# Mutational analysis of a nanobody designed against a cupin domain-containing protein

The target was a cupin domain-containing protein from a Saprospiraceae bacterium: MNVIIHEINEKLKTSDHPVARIFYKSGDSKILLIGFLKGMTLAQHKTHVPAMLVVLSGEVKYIQENKILVLHKYDSQDIPLEVKHEVFAEADSLCMLIKC

The starting nanobody, numbered sequentially along its chain, was: QVQLQESGGGLVQAGGSLRLSCAASERLTSSSLMGWFRQGPGKEREFAAAILWGGNSTYYADSVKGRFTISRDNDKNTVYLQMNSLKPDDTAVYYCAAVLKIREVEPREAEEYDYWGQGTQVTVSS

A model of the two together, with the target as the first chain:
Amino acid sequence: MNVIIHEINEKLKTSDHPVARIFYKSGDSKILLIGFLKGMTLAQHKTHVPAMLVVLSGEVKYIQENKILVLHKYDSQDIPLEVKHEVFAEADSLCMLIKC
Amino acid sequence: QVQLQESGGGLVQAGGSLRLSCAASERLTSSSLMGWFRQGPGKEREFAAAILWGGNSTYYADSVKGRFTISRDNDKNTVYLQMNSLKPDDTAVYYCAAVLKIREVEPREAEEYDYWGQGTQVTVSS
């Protein structure tokens, strides 16, 4: 198991919020891994750079002002600039957030 | 397959308040969406408010924002619309609507909703 994924899983045992860690960073680009237990919400947030959410395991709802969509394993969703969004875990989940 | 039962409509003077309720006959899940739409005399049906059954997201039409509050009671399988500072322009038949399981939805769009209640009349006198 990747060390970062292991750290996320251990922290989730005691966290009441999603756990995020930098998986890769180079220049202005970074990739985050975000772990969720079922029922956790990554609170509303704006992104100021182009971003993509990818579901690696589990199931999440991607929620924004005019769109709600359920993402399953290996689904991806572009995150528009300057749009508030929220992610709700329907099941224990691992997501990747790619920021360019 | 799901039945929606609205209640709480009536006649109220401008500036007054009403609370609408809508009970669903089947258990709603975190993947469910409940909404309120309204249709005034001679007008097309318009969005008022919506709430996700999972998470904390709510949606409001600009015309009701700040005056109406949508909420839910998971144990009673019921959504509420608290309507304050009512105006004559709020006079309409109010419809409860539901999406049992979201895959992809635009919560303000009536055509997204699969199930509809019979409606309850709200009349606001000046």

Binding was never measured, and all structures and effects described here were computational predictions.

## 1. G55E

G55E, in CDR2, was expected to reduce affinity sharply and was discarded. The binder's Gly55 had lain just within reach of target Thr41 and Phe88, whereas the mutant could not be placed reliably. A long, acidic side chain may have been difficult to accommodate there.

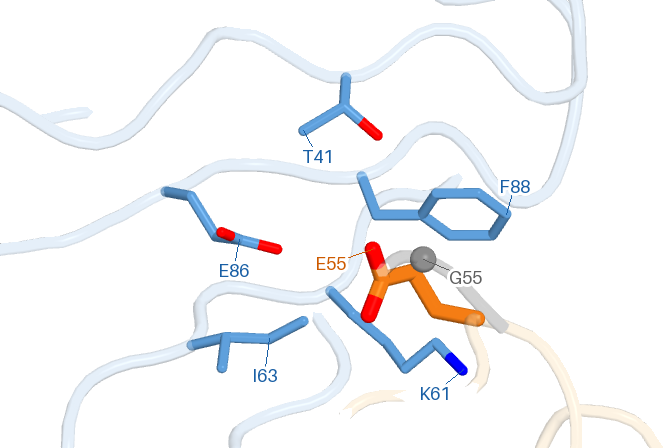
G55E near target Thr41, Glu86 and Phe88, with the old side chain gray, the new one orange and target residues blue. These views use one predicted model apiece and draw its polar contacts as dashes; a bond that most other predictions lack is treated as absent in the text.

## 2. N56G/E104Y

N56G/E104Y was a poorer predicted binder and was rejected. In the binder, Asn56 (CDR2) had lacked a persistent partner, while Glu104 (CDR3) had rested against target Leu69. The mutant's binding mode was uncertain, and neither mutation could be blamed individually.

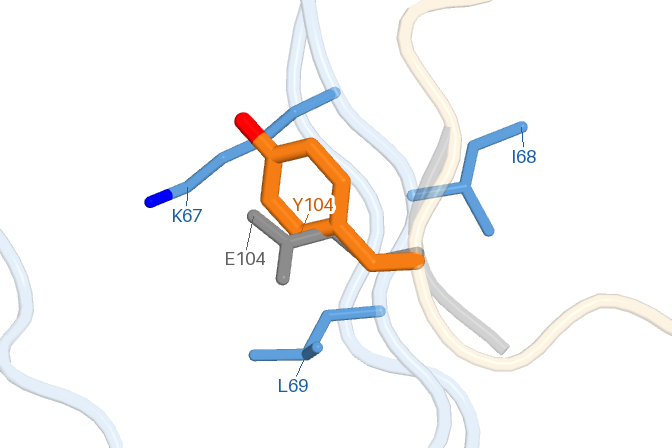
E104Y beside target Lys67, Ile68 and Leu69.

## 3. Y59F

The modelled interface improved with Y59F, which became the incumbent. Binder Tyr59 (CDR2) had hydrogen-bonded to the backbone of target Gln64 and leaned on Glu65 and Ile68; phenylalanine lay against Ile63 and Ile68. Binder Leu33, Ser57 and Arg108 gained contacts with target Ile68, Ile63 and Glu65, respectively. Removing the hydroxyl probably let the ring settle on the hydrophobic patch, outweighing lost hydrogen bonds, including those from binder Ser31 and Gly54 to target Glu90 and Lys61.

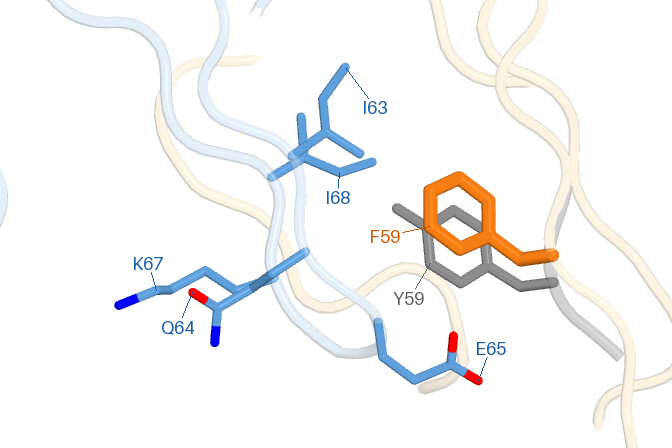
Y59F with target Ile63, Gln64, Glu65 and Ile68.

## 4. S30T/S31D/G54D/R108I

Spanning all three CDRs, S30T/S31D/G54D/R108I ranked far lower than the incumbent and was dropped. No dependable complex emerged. Binder Ser30 had hydrogen-bonded to target Lys61 and Glu90, and binder Arg108 had engaged target Glu65 and Asn66 through polar bonds that an isoleucine side chain cannot make. Acidic residues near target Glu90 may also have been unfavorable, but the causes were inseparable.

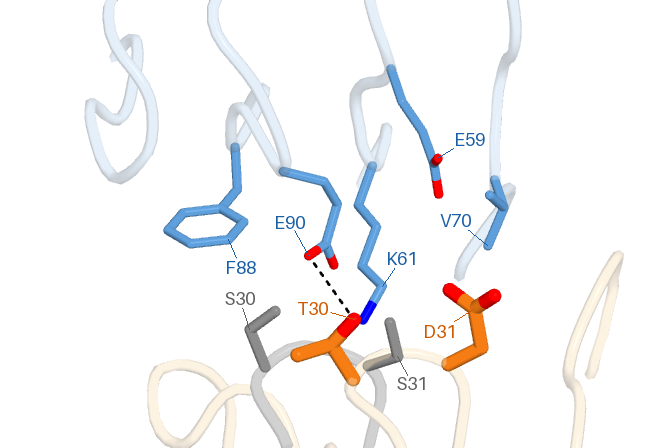
S30T and S31D near target Glu59, Lys61, Phe88 and Glu90.

## 5. L52Q

By the model, L52Q was less likely to bind, and it was not retained. Binder Leu52 (CDR2) had nestled against target Lys61, Ile63 and Ile68. Glutamine still reached both isoleucines and hydrogen-bonded to Lys61, while binder Ser31 regained its bond to target Glu90. These bonds perhaps failed to repay the cost of placing an amide against a nonpolar surface.

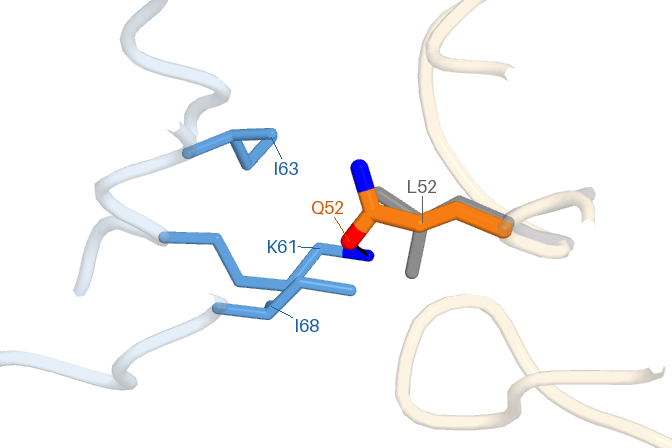
L52Q facing target Lys61, Ile63 and Ile68.

## 6. S30R

S30R, in CDR1, was expected to reduce affinity, so the incumbent stood. Arginine kept serine's backbone hydrogen bond to target Lys61 and replaced the hydrogen bond to Glu90 with a salt bridge. However, it also approached target Lys38, and binder Leu33 lost contact with target Ile68. Repulsion from the lysine may have outweighed the new ion pair.

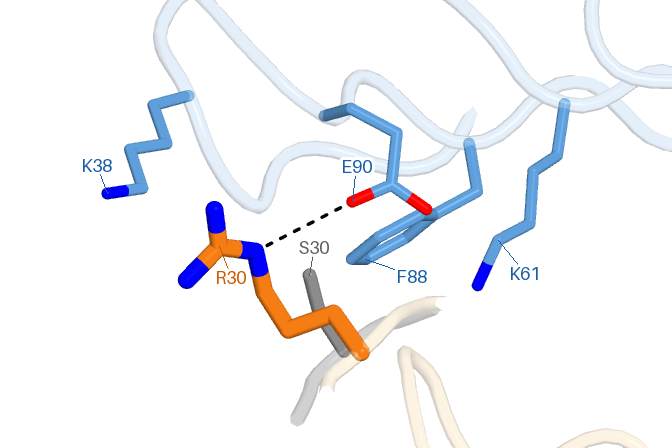
S30R among target Lys38, Lys61, Phe88 and Glu90.

## 7. G55S/R108N

G55S/R108N left predicted affinity essentially unchanged and was not adopted. Binder Ser55 lay against target Phe88, while binder Asn108 gave up arginine's salt bridge to target Glu65 and bonded to Asn66 through both backbone and side chain. The contacts of binder Ser30 with target Lys61 and binder Leu33 with target Ile68 lapsed. Gains and losses apparently balanced, suggesting that the salt bridge was replaceable.

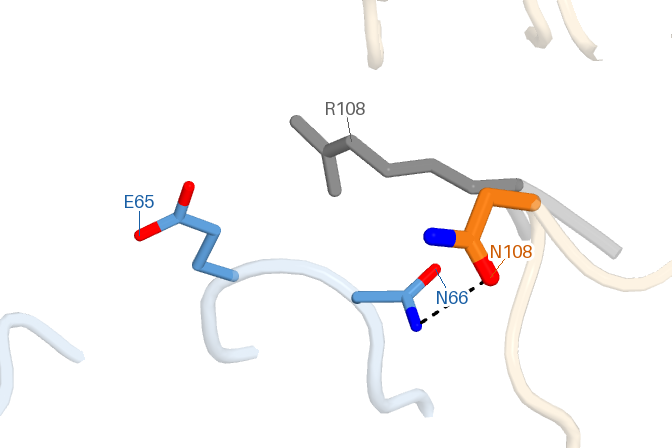
R108N next to target Glu65 and Asn66.

## 8. V105Q

With V105Q, the modelled interface deteriorated severely, and the mutant was discarded. Binder Val105 (CDR3) had met target Ile68 through both its side chain and a main-chain hydrogen bond, whereas glutamine yielded no trustworthy pose. Valine is compact, nonpolar and suited to extended backbones, properties that this pairing with a target strand probably required.

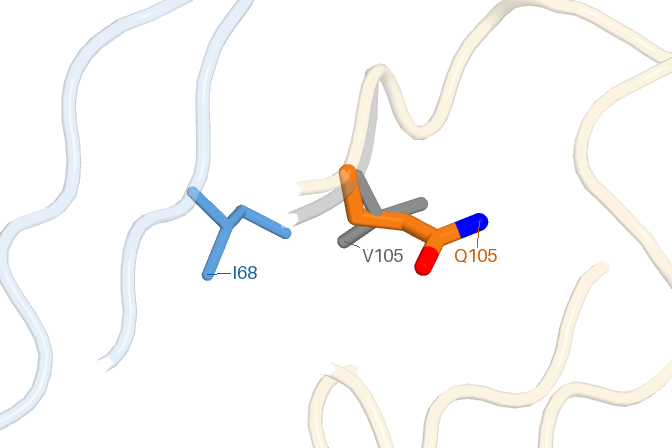
V105Q beside target Ile68.

## 9. E106N

E106N was expected to enhance affinity and was carried forward alongside Y59F. Binder Glu106 (CDR3) had only grazed target Asn66, but asparagine sat against it. The shorter, neutral side chain may have fitted better beside a target loop that also carried the acidic Glu65.

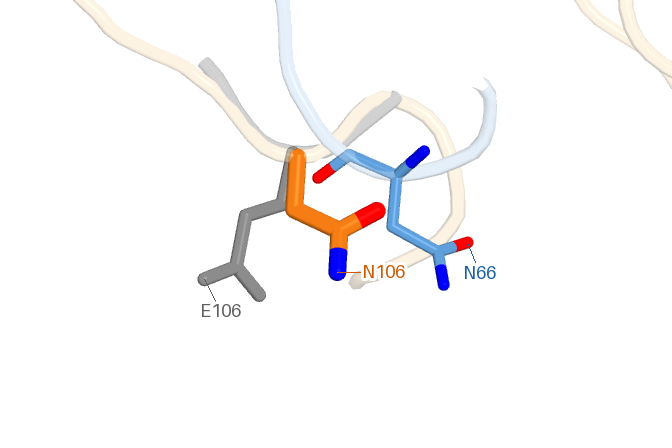
E106N beside target Asn66.

## 10. N56A

N56A ranked level with the incumbent, which was therefore kept. Neither asparagine nor alanine at this CDR2 position touched the target consistently, so the amide appeared dispensable.

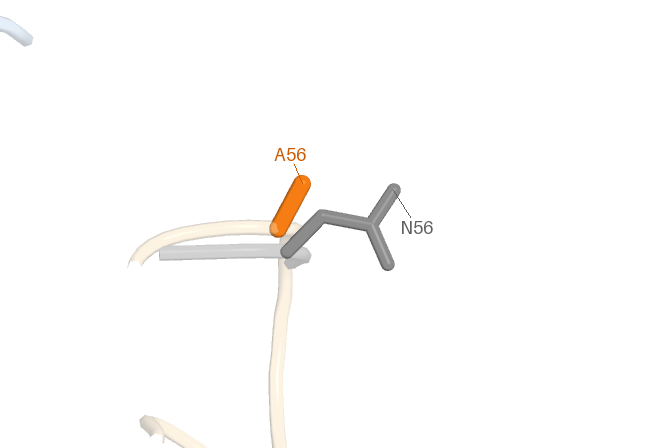
N56A, with no target residue close enough to be drawn.

## 11. S31D/L52T/G55D/P107S

S31D/L52T/G55D/P107S was a much poorer predicted binder and was rejected. Binder Asp31 lay near target Glu59 and Glu90, and binder Asp55, despite a salt bridge to target Lys61, approached Glu86. Binder Thr52 scarcely reached leucine's former partners. In CDR3, Ser107 traded proline's contacts with target Asn66 and Ile68 for hydrogen bonds to the Asn66 backbone, and binder Arg108 lost its bonds to target Glu65. Charge repulsion and looser packing plausibly both contributed.

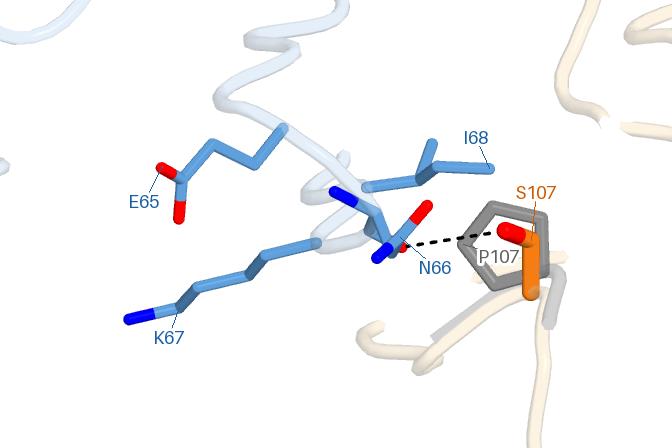
P107S alongside target Glu65, Asn66, Lys67 and Ile68.

## 12. S31N/L52P

S31N/L52P ranked higher and became the incumbent. Binder Asn31 rested against target Glu90, which serine had only brushed, although Pro52 made less contact than leucine. Elsewhere, the backbones of binder Asn56 and Ser57 gained hydrogen bonds to target Glu86, binder Ser30 met target Phe88, and binder Arg108 lost its bond to the backbone of target Glu65. Proline may have reshaped CDR2 favorably, but neither mutation was tested alone.

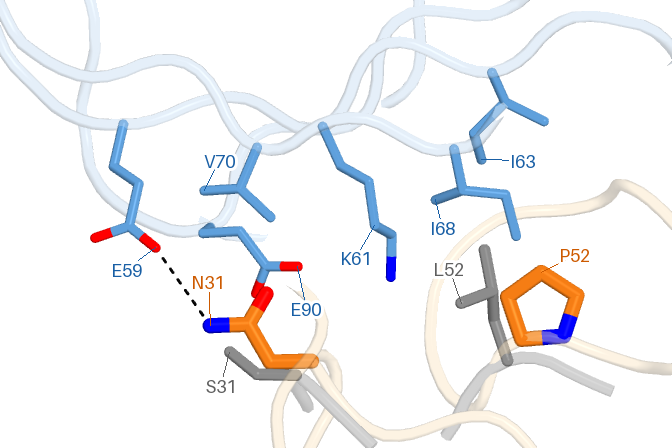
L52P and S31N with target Lys61, Ile63, Ile68 and Glu90.

## 13. N31Y/L33F

The CDR1 mutant N31Y/L33F was far less likely to bind, by the model, and was set aside. Binder Tyr31 lost asparagine's contact with target Glu90, while Phe33, like leucine, touched target Ile68. The main-chain hydrogen bond between binder Arg103 and target Val70 also disappeared, suggesting that the added bulk had shifted the nanobody.

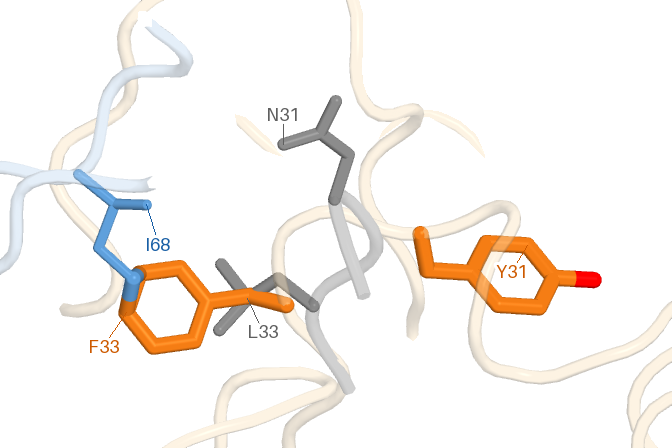
N31Y and L33F near target Ile68, with the old binder laid onto the new pose.

## 14. N31R/G54F/G55T/P107L

N31R/G54F/G55T/P107L ranked far lower and was not kept. Binder Arg31 formed salt bridges with target Glu59 and Glu90, and binder Phe54 spread over target Lys61, Ile63, Ile68 and Phe88. Binder Thr55 and Leu107 hydrogen-bonded to target Glu86 and Asn66, respectively. Yet the backbone bonds from binder residues 54, 56 and 57 to target Lys61 and Glu86 were lost, as was the contact of binder Leu33 with target Ile68. Replacing both glycines may have distorted CDR2, although no mutation was isolated.

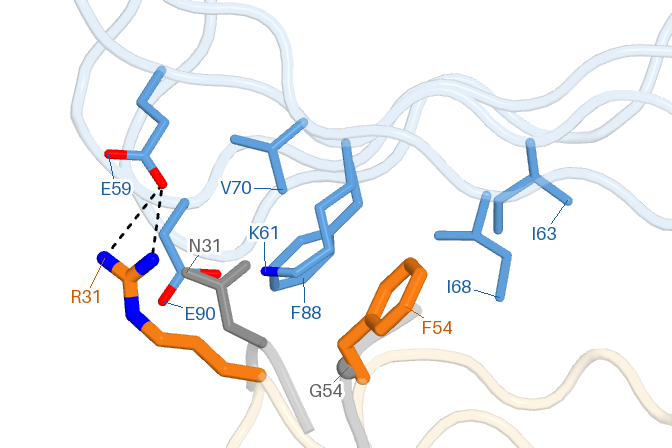
N31R and G54F with target Glu59, Lys61, Ile63, Ile68, Phe88 and Glu90.

## 15. S32A/N56A/K101R/E111K

S32A/N56A/K101R/E111K was a better predicted binder and replaced the incumbent. Binder Ala56 preserved the backbone hydrogen bond to target Glu86, while positions 32 (CDR1), 101 and 111 (CDR3) had no lasting partners before or after. The contacts did not explain the gain.

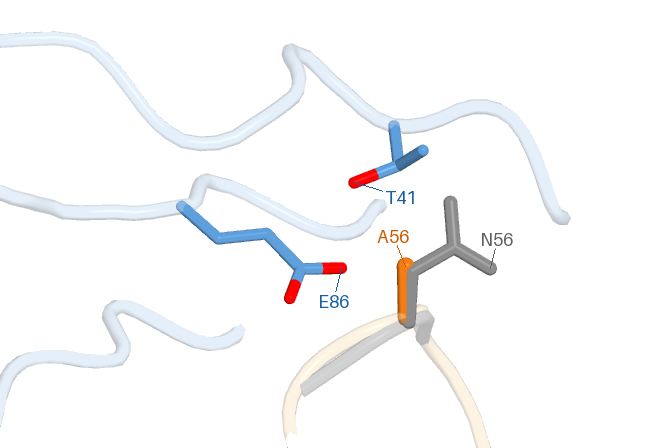
N56A near target Thr41 and Glu86.

## 16. V105F

The modelled interface deteriorated with V105F, and valine was retained. Phenylalanine preserved both the main-chain bond and the side-chain contact with target Ile68, but binder Leu33 and Pro107 parted from target Ile68 and Asn66, respectively. The ring was probably too bulky, so hydrophobicity alone did not appear sufficient here.

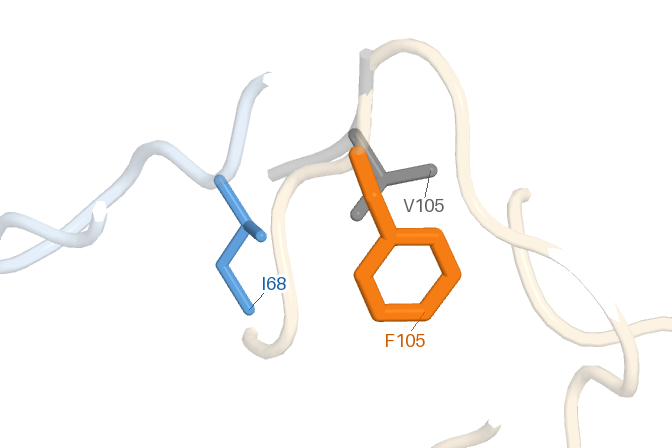
V105F against target Ile68.

## Final design and requirements of the target

The best design was mutant 15, which carried S31N, S32A, L52P, N56A, Y59F, K101R, E106N and E111K. It ranked far higher than the starting nanobody, and its interface was predicted with confidence.

Its sequence was: QVQLQESGGGLVQAGGSLRLSCAASERLTSNALMGWFRQGPGKEREFAAAIPWGGASTFYADSVKGRFTISRDNDKNTVYLQMNSLKPDDTAVYYCAAVLRIREVNPREAKEYDYWGQGTQVTVSS

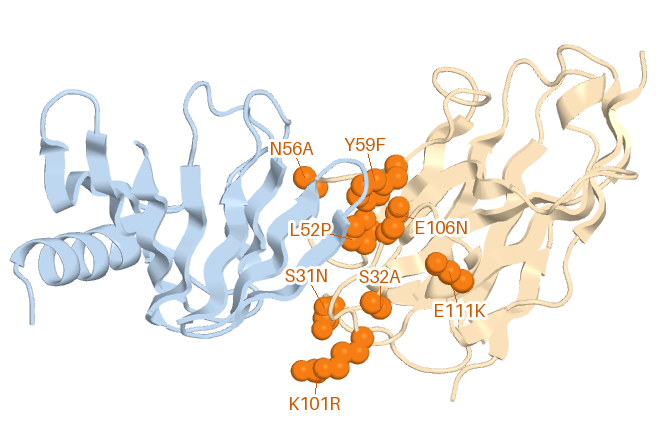
The final complex, with the target pale blue, the binder pale orange and side chains differing from the start as orange spheres.

The predictions favored nonpolar side chains over target Ile63, Ile68 and Val70, supplied by binder Leu33, Phe59, Ile102, Val105 and Pro107. Main-chain bonds from binder Arg103 and Val105 tied CDR3 to target Val70 and Ile68. Position 105 preferred compact valine to either a polar or an aromatic residue, and position 59 preferred a ring without a hydroxyl.

Around this core, the model favored small, neutral binder residues: Ser30 and Asn31 at target Glu90, Asn106 at target Asn66, and a CDR2 containing Pro52, Gly54 and Gly55 whose backbone reached target Lys61 and Glu86. Binder Arg108 engaged target Glu65 and Asn66, although asparagine was tolerated there alongside G55S.

The predictions argued against glutamate at binder position 55, arginine at 30 and glutamine at 52. Evidence from combined mutations also disfavored acidic residues at 31 and 54 and added bulk in CDR1 or CDR2. New salt bridges alone did not ensure higher predicted affinity.